# Nanobody variants against thymidylate kinase

The target is thymidylate kinase from an Acidobacteriota bacterium: MGTLVALEGIDGSGKSTQASLLNDQLRDRGFDSVVFREPGDSVFGDKLRQQFRDGRTISAKEEARLFIEDRRIDVNENIRPALVAGKVVVMDRYYFSTMAYQGALGLNTYQLQKTNELFAPKPDLTLILDLPAETSAERIRAARGLPDSYEGTEYLRRVRELFLEFCGSDVVAVDAETEVGELSAKILRKVLAVVEGP

The starting nanobody, numbered sequentially, is: QVQLVESGGGLVQAGGSLRLSCAASGFIVSSYVMAWFRRAPGKEREFVAAIIWGSDFTFYTDSVKGRFTISRDHAKNTVSLQMNSLRPEDTAVYYCAAYGYPFFEGLLYNYWGQGTRVTVSA

All structures here are modeled and all binding effects predicted, not measured.

## S31E, G54E, Y109R

The binder's Ser31 and Tyr109 hydrogen-bond to the backbone of the target's Arg53–Ala60 stretch, while its Gly54 grazes target Leu105. What if all three become charged?

Predicted binding is greatly reduced, and no reliable pose emerges. Losing those bonds may contribute.

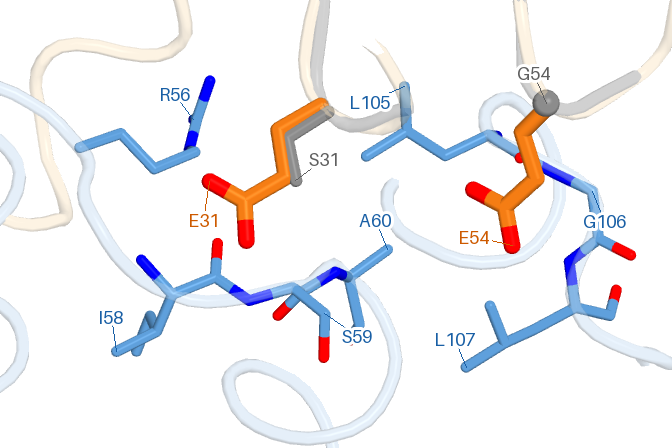
S31E and G54E overlaid on the parent's pose, with old side chains gray, new ones orange and target residues, including Arg56 and Leu105, blue. Only one of the repeated predictions is pictured each time, with dashes for its possible hydrogen bonds; the description keeps to bonds found in a majority of the models.

## I28L, S55V, L108I

Binder Ile28 rests against target Thr57–Ser59, Ser55 bonds to target Ala104's backbone, and Leu108 has no steady partner. How do branched, nonpolar replacements fare?

They come out far behind in the prediction, without a dependable placement. Valine lacks serine's hydroxyl, one possible cause.

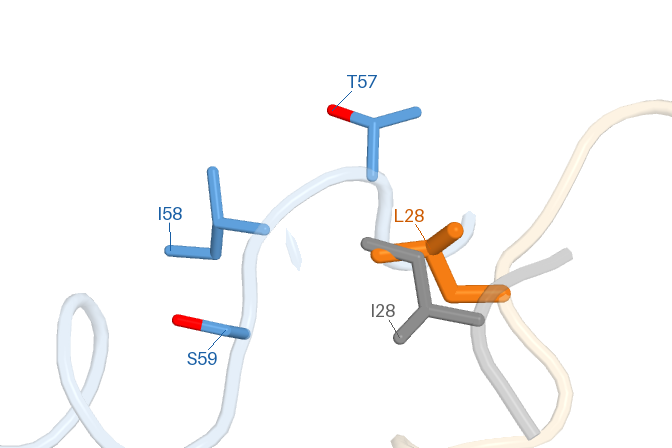
I28L beside target Thr57, Ile58 and Ser59.

## S30R, Y109M

Binder Ser30 brushes target Leu105, and Tyr109 bonds to the target's Arg53–Gly55 backbone. What do flexible side chains do here?

This step is disfavored by the calculation. Its pose is uncertain, but methionine cannot donate tyrosine's hydrogen bond, which may matter.

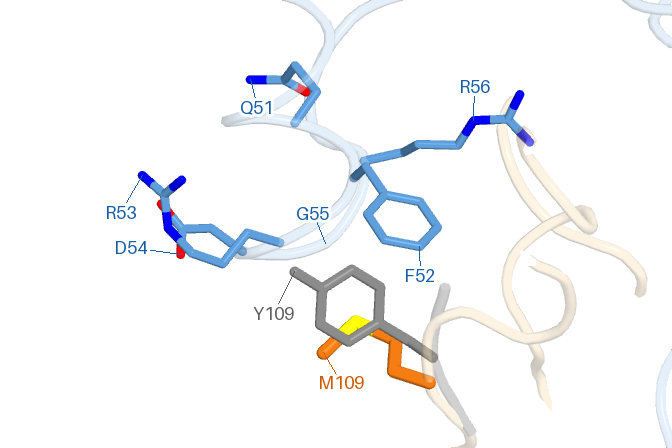
Y109M near target Arg53, Asp54 and Gly55.

## S55Q, E105D

What follows from lengthening binder Ser55, bonded to target Ala104, and shortening Glu105, whose backbone bonds to target Arg144?

Predicted binding is reduced, and the contacts cannot be assigned. Both residues stay polar, so reach may be the issue.

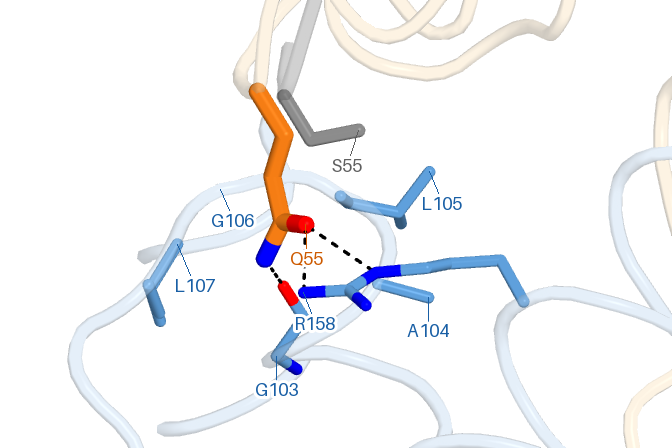
S55Q near target Ala104, Leu105 and Arg158.

## Y32W, Y101M, Y111H

Binder Tyr101 lies against target Arg56, Tyr101, Leu105 and Tyr155 and bonds to Glu63 and Gln102. Binder Tyr32 skims target Arg56, while Tyr111 lacks a lasting contact. What does replacing all three do?

It is predicted to be very damaging, leaving no credible pose. The well-connected Tyr101 is the likeliest loss, though it is not tested alone.

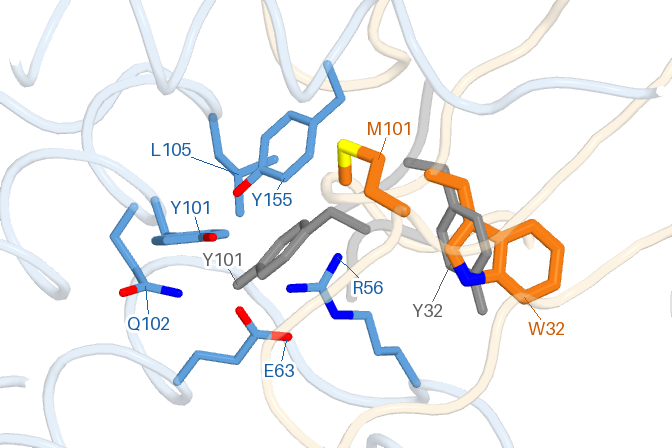
Y101M and Y32W with target Arg56, Glu63 and Tyr155.

## S31G, I52L, S55F

Binder Ser31 and Ser55 bond to target backbone, and Ile52 nestles against target Leu105, Tyr155 and Arg158. How does the interface take this reshaping?

The variant is strongly disfavored by the calculation and cannot be placed reliably. Removing both hydroxyls plausibly hurts.

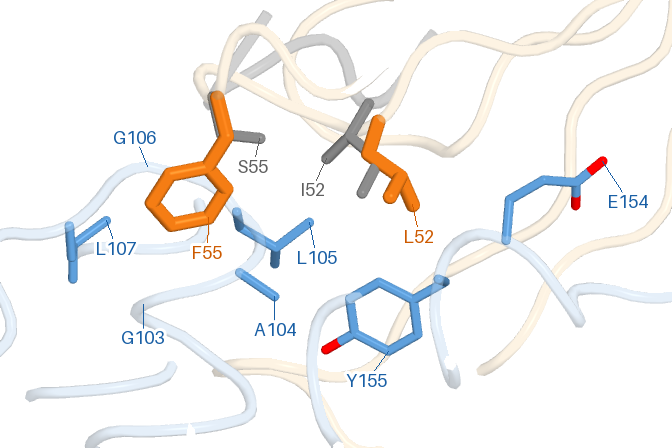
S55F and I52L superimposed on the parent's pose near target Ala104, Leu105 and Tyr155.

## I28T, Y109K

Binder Ile28 and Tyr109 meet the target's Arg53–Ser59 segment. What if both become more polar?

The pair comes out behind in the prediction, its geometry unresolved. Threonine and lysine may offer too little packing surface.

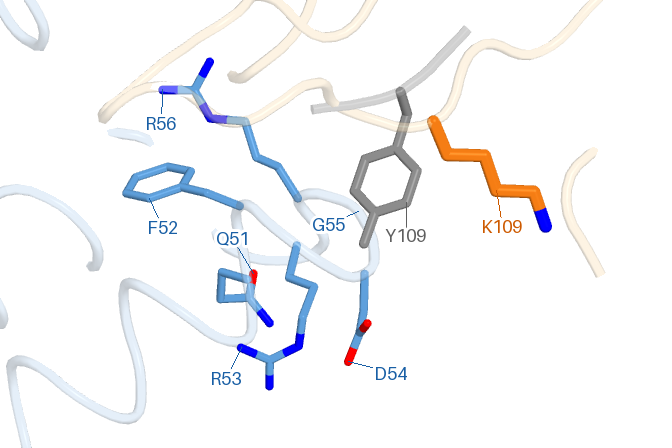
Y109K beside target Arg53, Asp54 and Gly55.

## S30T, Y32L, A50S

Binder Ser30 and Tyr32 lightly touch target Leu105 and Arg56, respectively, and Ala50 sits against target Glu154. What comes of these mutations?

Predicted binding is reduced. With no trustworthy pose, the contacts do not explain why.

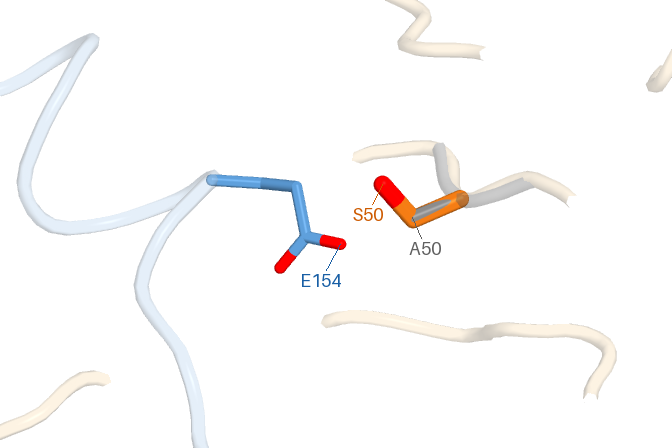
A50S overlaid on the parent's pose beside target Glu154.

## A50K, I52M

Binder Ala50 faces target Glu154, and Ile52 touches target Arg158. How do lysine and methionine fare there?

They are predicted to be highly damaging, and no convincing complex forms. Lysine may lack room despite its complementary charge, or isoleucine's shape may be missed.

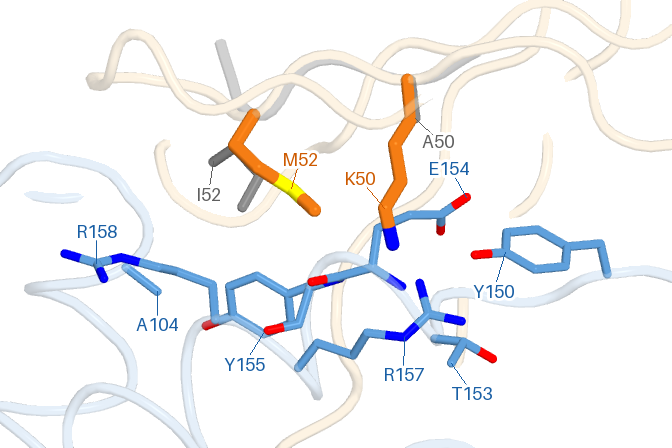
I52M and A50K laid onto the parent's pose near target Glu154 and Arg158.

## S31N, F104G, E105G

Binder Ser31 bonds to target Arg56, Ile58 and Ala60; Phe104 leans on target Pro39, Arg49 and Phe52; and Glu105's backbone bonds to target Arg144. What do an asparagine and two glycines bring?

Predicted binding is greatly improved, and this variant becomes the parent. Asn31 keeps the backbone bonds to Ile58 and Ala60. Both glycine backbones bond to target Arg144, and Gly104 also reaches target Asp11. Elsewhere, binder Tyr99 gains bonds to the backbone of target Gly152 and Glu154, and binder Arg45 meets target Tyr150. Glycine's flexibility may let CDR3 settle better, but no mutation can be credited alone.

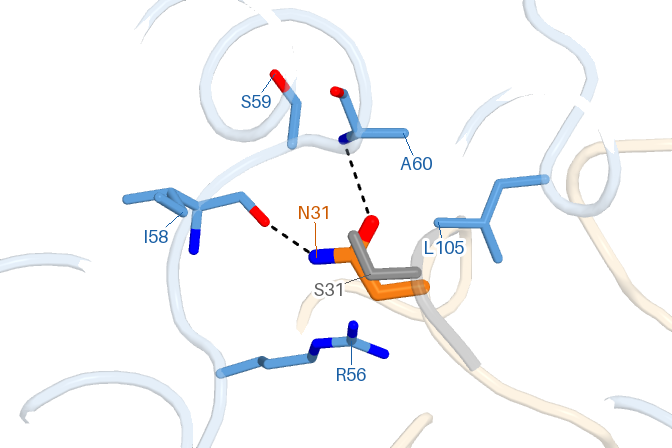
S31N with target Arg56, Ile58 and Ala60.

## N31M, S55V, F59K

The side chains of binder Asn31 and Ser55 bond to target backbone, while Phe59 covers target Glu154 and Arg157. What if each switches polarity?

The variant falls far behind in the prediction. The pose shifts, with Met31 and Val55 trading side-chain hydrogen bonds for packing. Lys59 forms a salt bridge with target Glu154 but approaches positive Arg157. Repulsion and lost bonds probably outweigh the new contacts.

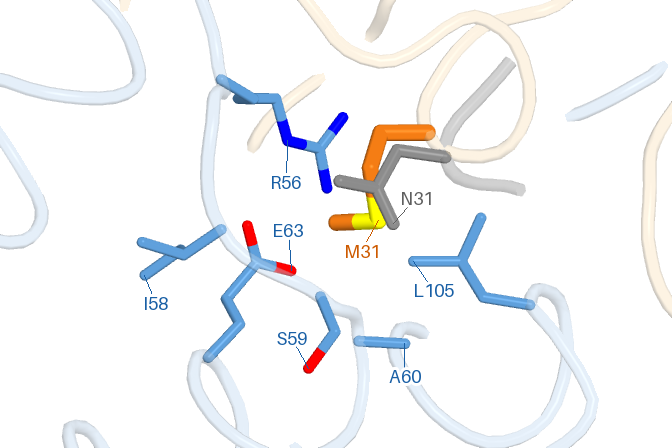
N31M among target Arg56, Ala60 and Glu63.

## F57Y, Y101P, P102G

Binder Phe57 lies on target Arg158. In this parent, Tyr101 touches target Arg56, Leu105 and Tyr155, and Pro102 grazes target Asp11 and Arg56. What happens when these three change?

The step is favored by the calculation and is carried forward. Tyr57 keeps the Arg158 contact and adds a hydrogen bond to target Glu161. Pro101 retains a backbone bond to Arg56 and contact with Tyr155, while Gly102 makes little contact. The added hydroxyl, the reshaped loop or both could be responsible.

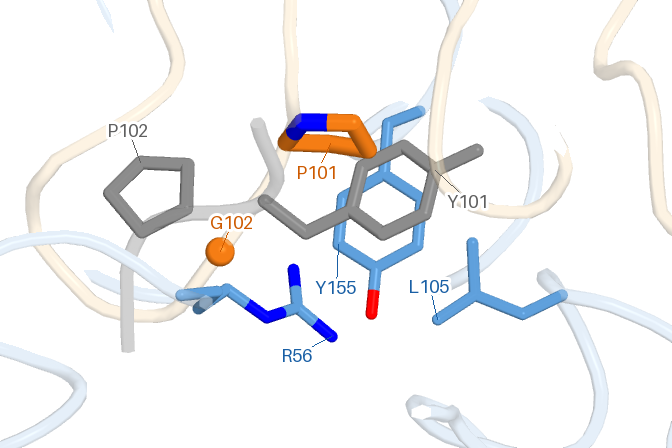
Y101P and P102G near target Arg56, Leu105 and Tyr155.

## I52L, Y57R

Binder Ile52 touches target Leu105 and Arg158, and Tyr57 engages target Arg158 and Glu161. How do leucine and arginine compare?

Predicted binding is sharply reduced, with no settled pose. Arginine could pair with Glu161 but may be repelled by Arg158, and leucine may fit poorly.

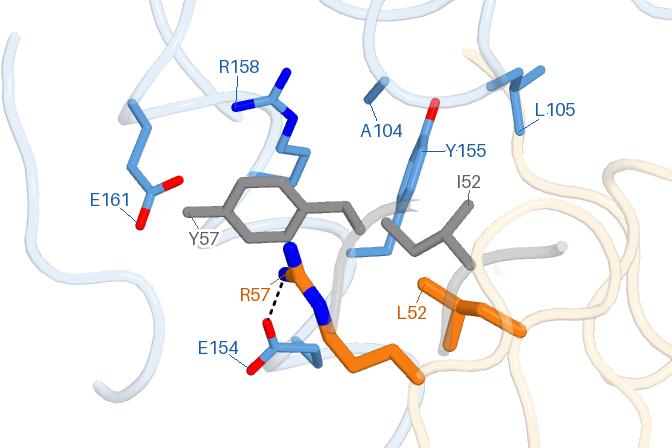
I52L and Y57R with target Leu105, Arg158 and Glu161.

## L107E, L108D

Binder Leu107 contacts target Ile140 and bonds backbone to backbone with target Gly152, while Leu108 touches target Ser149. What do two acids do here?

They come out ahead in the prediction, giving a new parent. Glu107 preserves the backbone bond, and Asp108 forms a salt bridge with target Arg141. That pairing may more than repay the lost packing.

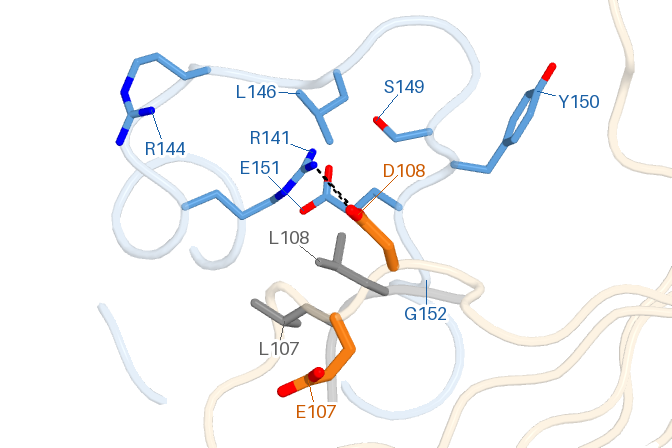
L107E and L108D near target Arg141, Ser149 and Gly152.

## G104S, Y109Q

Binder Gly104 now only skims target Asp11 and Ile140, among others. Binder Tyr109 now lies along target Tyr150–Gly152 and bonds to Glu154. What effect do serine and glutamine have?

The pair is heavily disfavored by the calculation, and its placement is unclear. Glutamine probably cannot replace the ring's packing, and serine may restrict the loop.

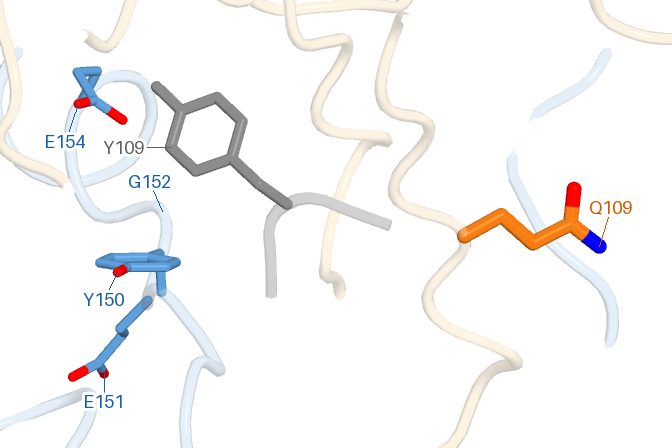
Y109Q overlaid on the parent's pose beside target Tyr150, Gly152 and Glu154.

## F103L, G104D, G106R

Binder Phe103 sits among target Phe52, Arg56, Glu63 and Phe67, while Gly104 and Gly106 scarcely reach the target. What about a leucine and two charges?

This step is predicted to be severely damaging. Leu103 still meets both phenylalanines but loses Arg56 and Glu63, Asp104 makes little contact, and Arg106 approaches target Arg144. Repulsion, poorer packing and lost flexibility are all plausible causes.

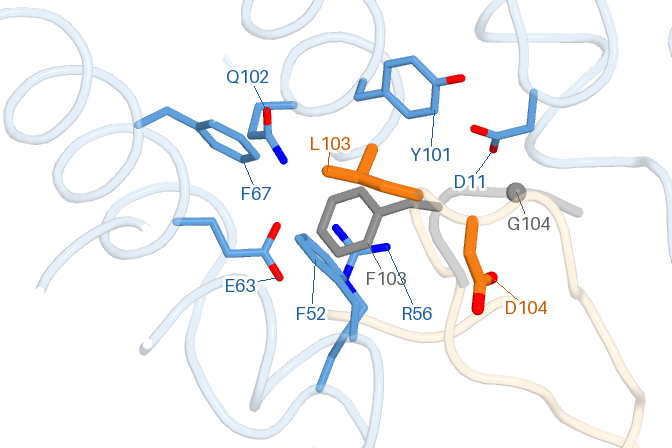
F103L and G104D with target Asp11, Phe52 and Phe67.

## What this target wants

The best design carries S31N, F57Y, Y101P, P102G, F104G, E105G, L107E and L108D, and comes out far ahead of the start in the prediction: QVQLVESGGGLVQAGGSLRLSCAASGFIVSNYVMAWFRRAPGKEREFVAAIIWGSDYTFYTDSVKGRFTISRDHAKNTVSLQMNSLRPEDTAVYYCAAYGPGFGGGEDYNYWGQGTRVTVSA

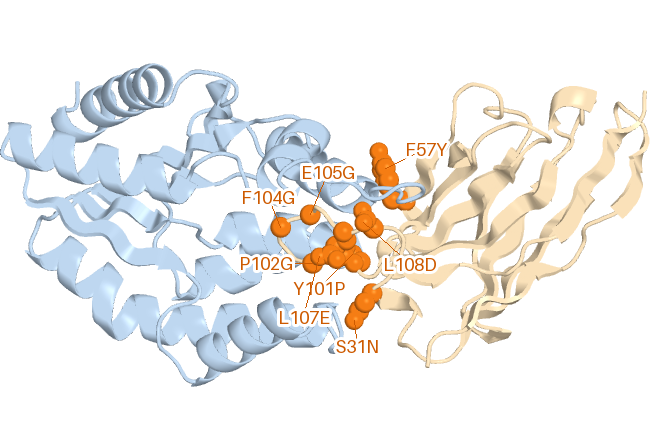
The final complex, with the target pale blue, the binder pale orange and side chains that differ from the start as orange spheres.

In this confidently modeled interface, the predictions favor aromatic binder residues: Phe103 against target Phe52 and Phe67, Tyr99 and Tyr109 along target Tyr150–Tyr155, Phe59 over target Glu154 and Arg157, and Tyr57 at target Arg158 and Glu161. Framework Phe37, Arg45 and Trp112 surround target Tyr150.

They also favor compact hydrogen-bonding side chains at binder positions 31 and 55, alanine at 50, isoleucine at 52, a glycine-rich CDR3 following Pro101, and an acid at 108 facing target Arg141. They disfavor variants that remove the side-chain bonds at 31 and 55, lose the ring at 103 or 109, or put positive charge near target Arg144, Arg157 or Arg158. Because every step combines mutations, these preferences for single positions remain inferences.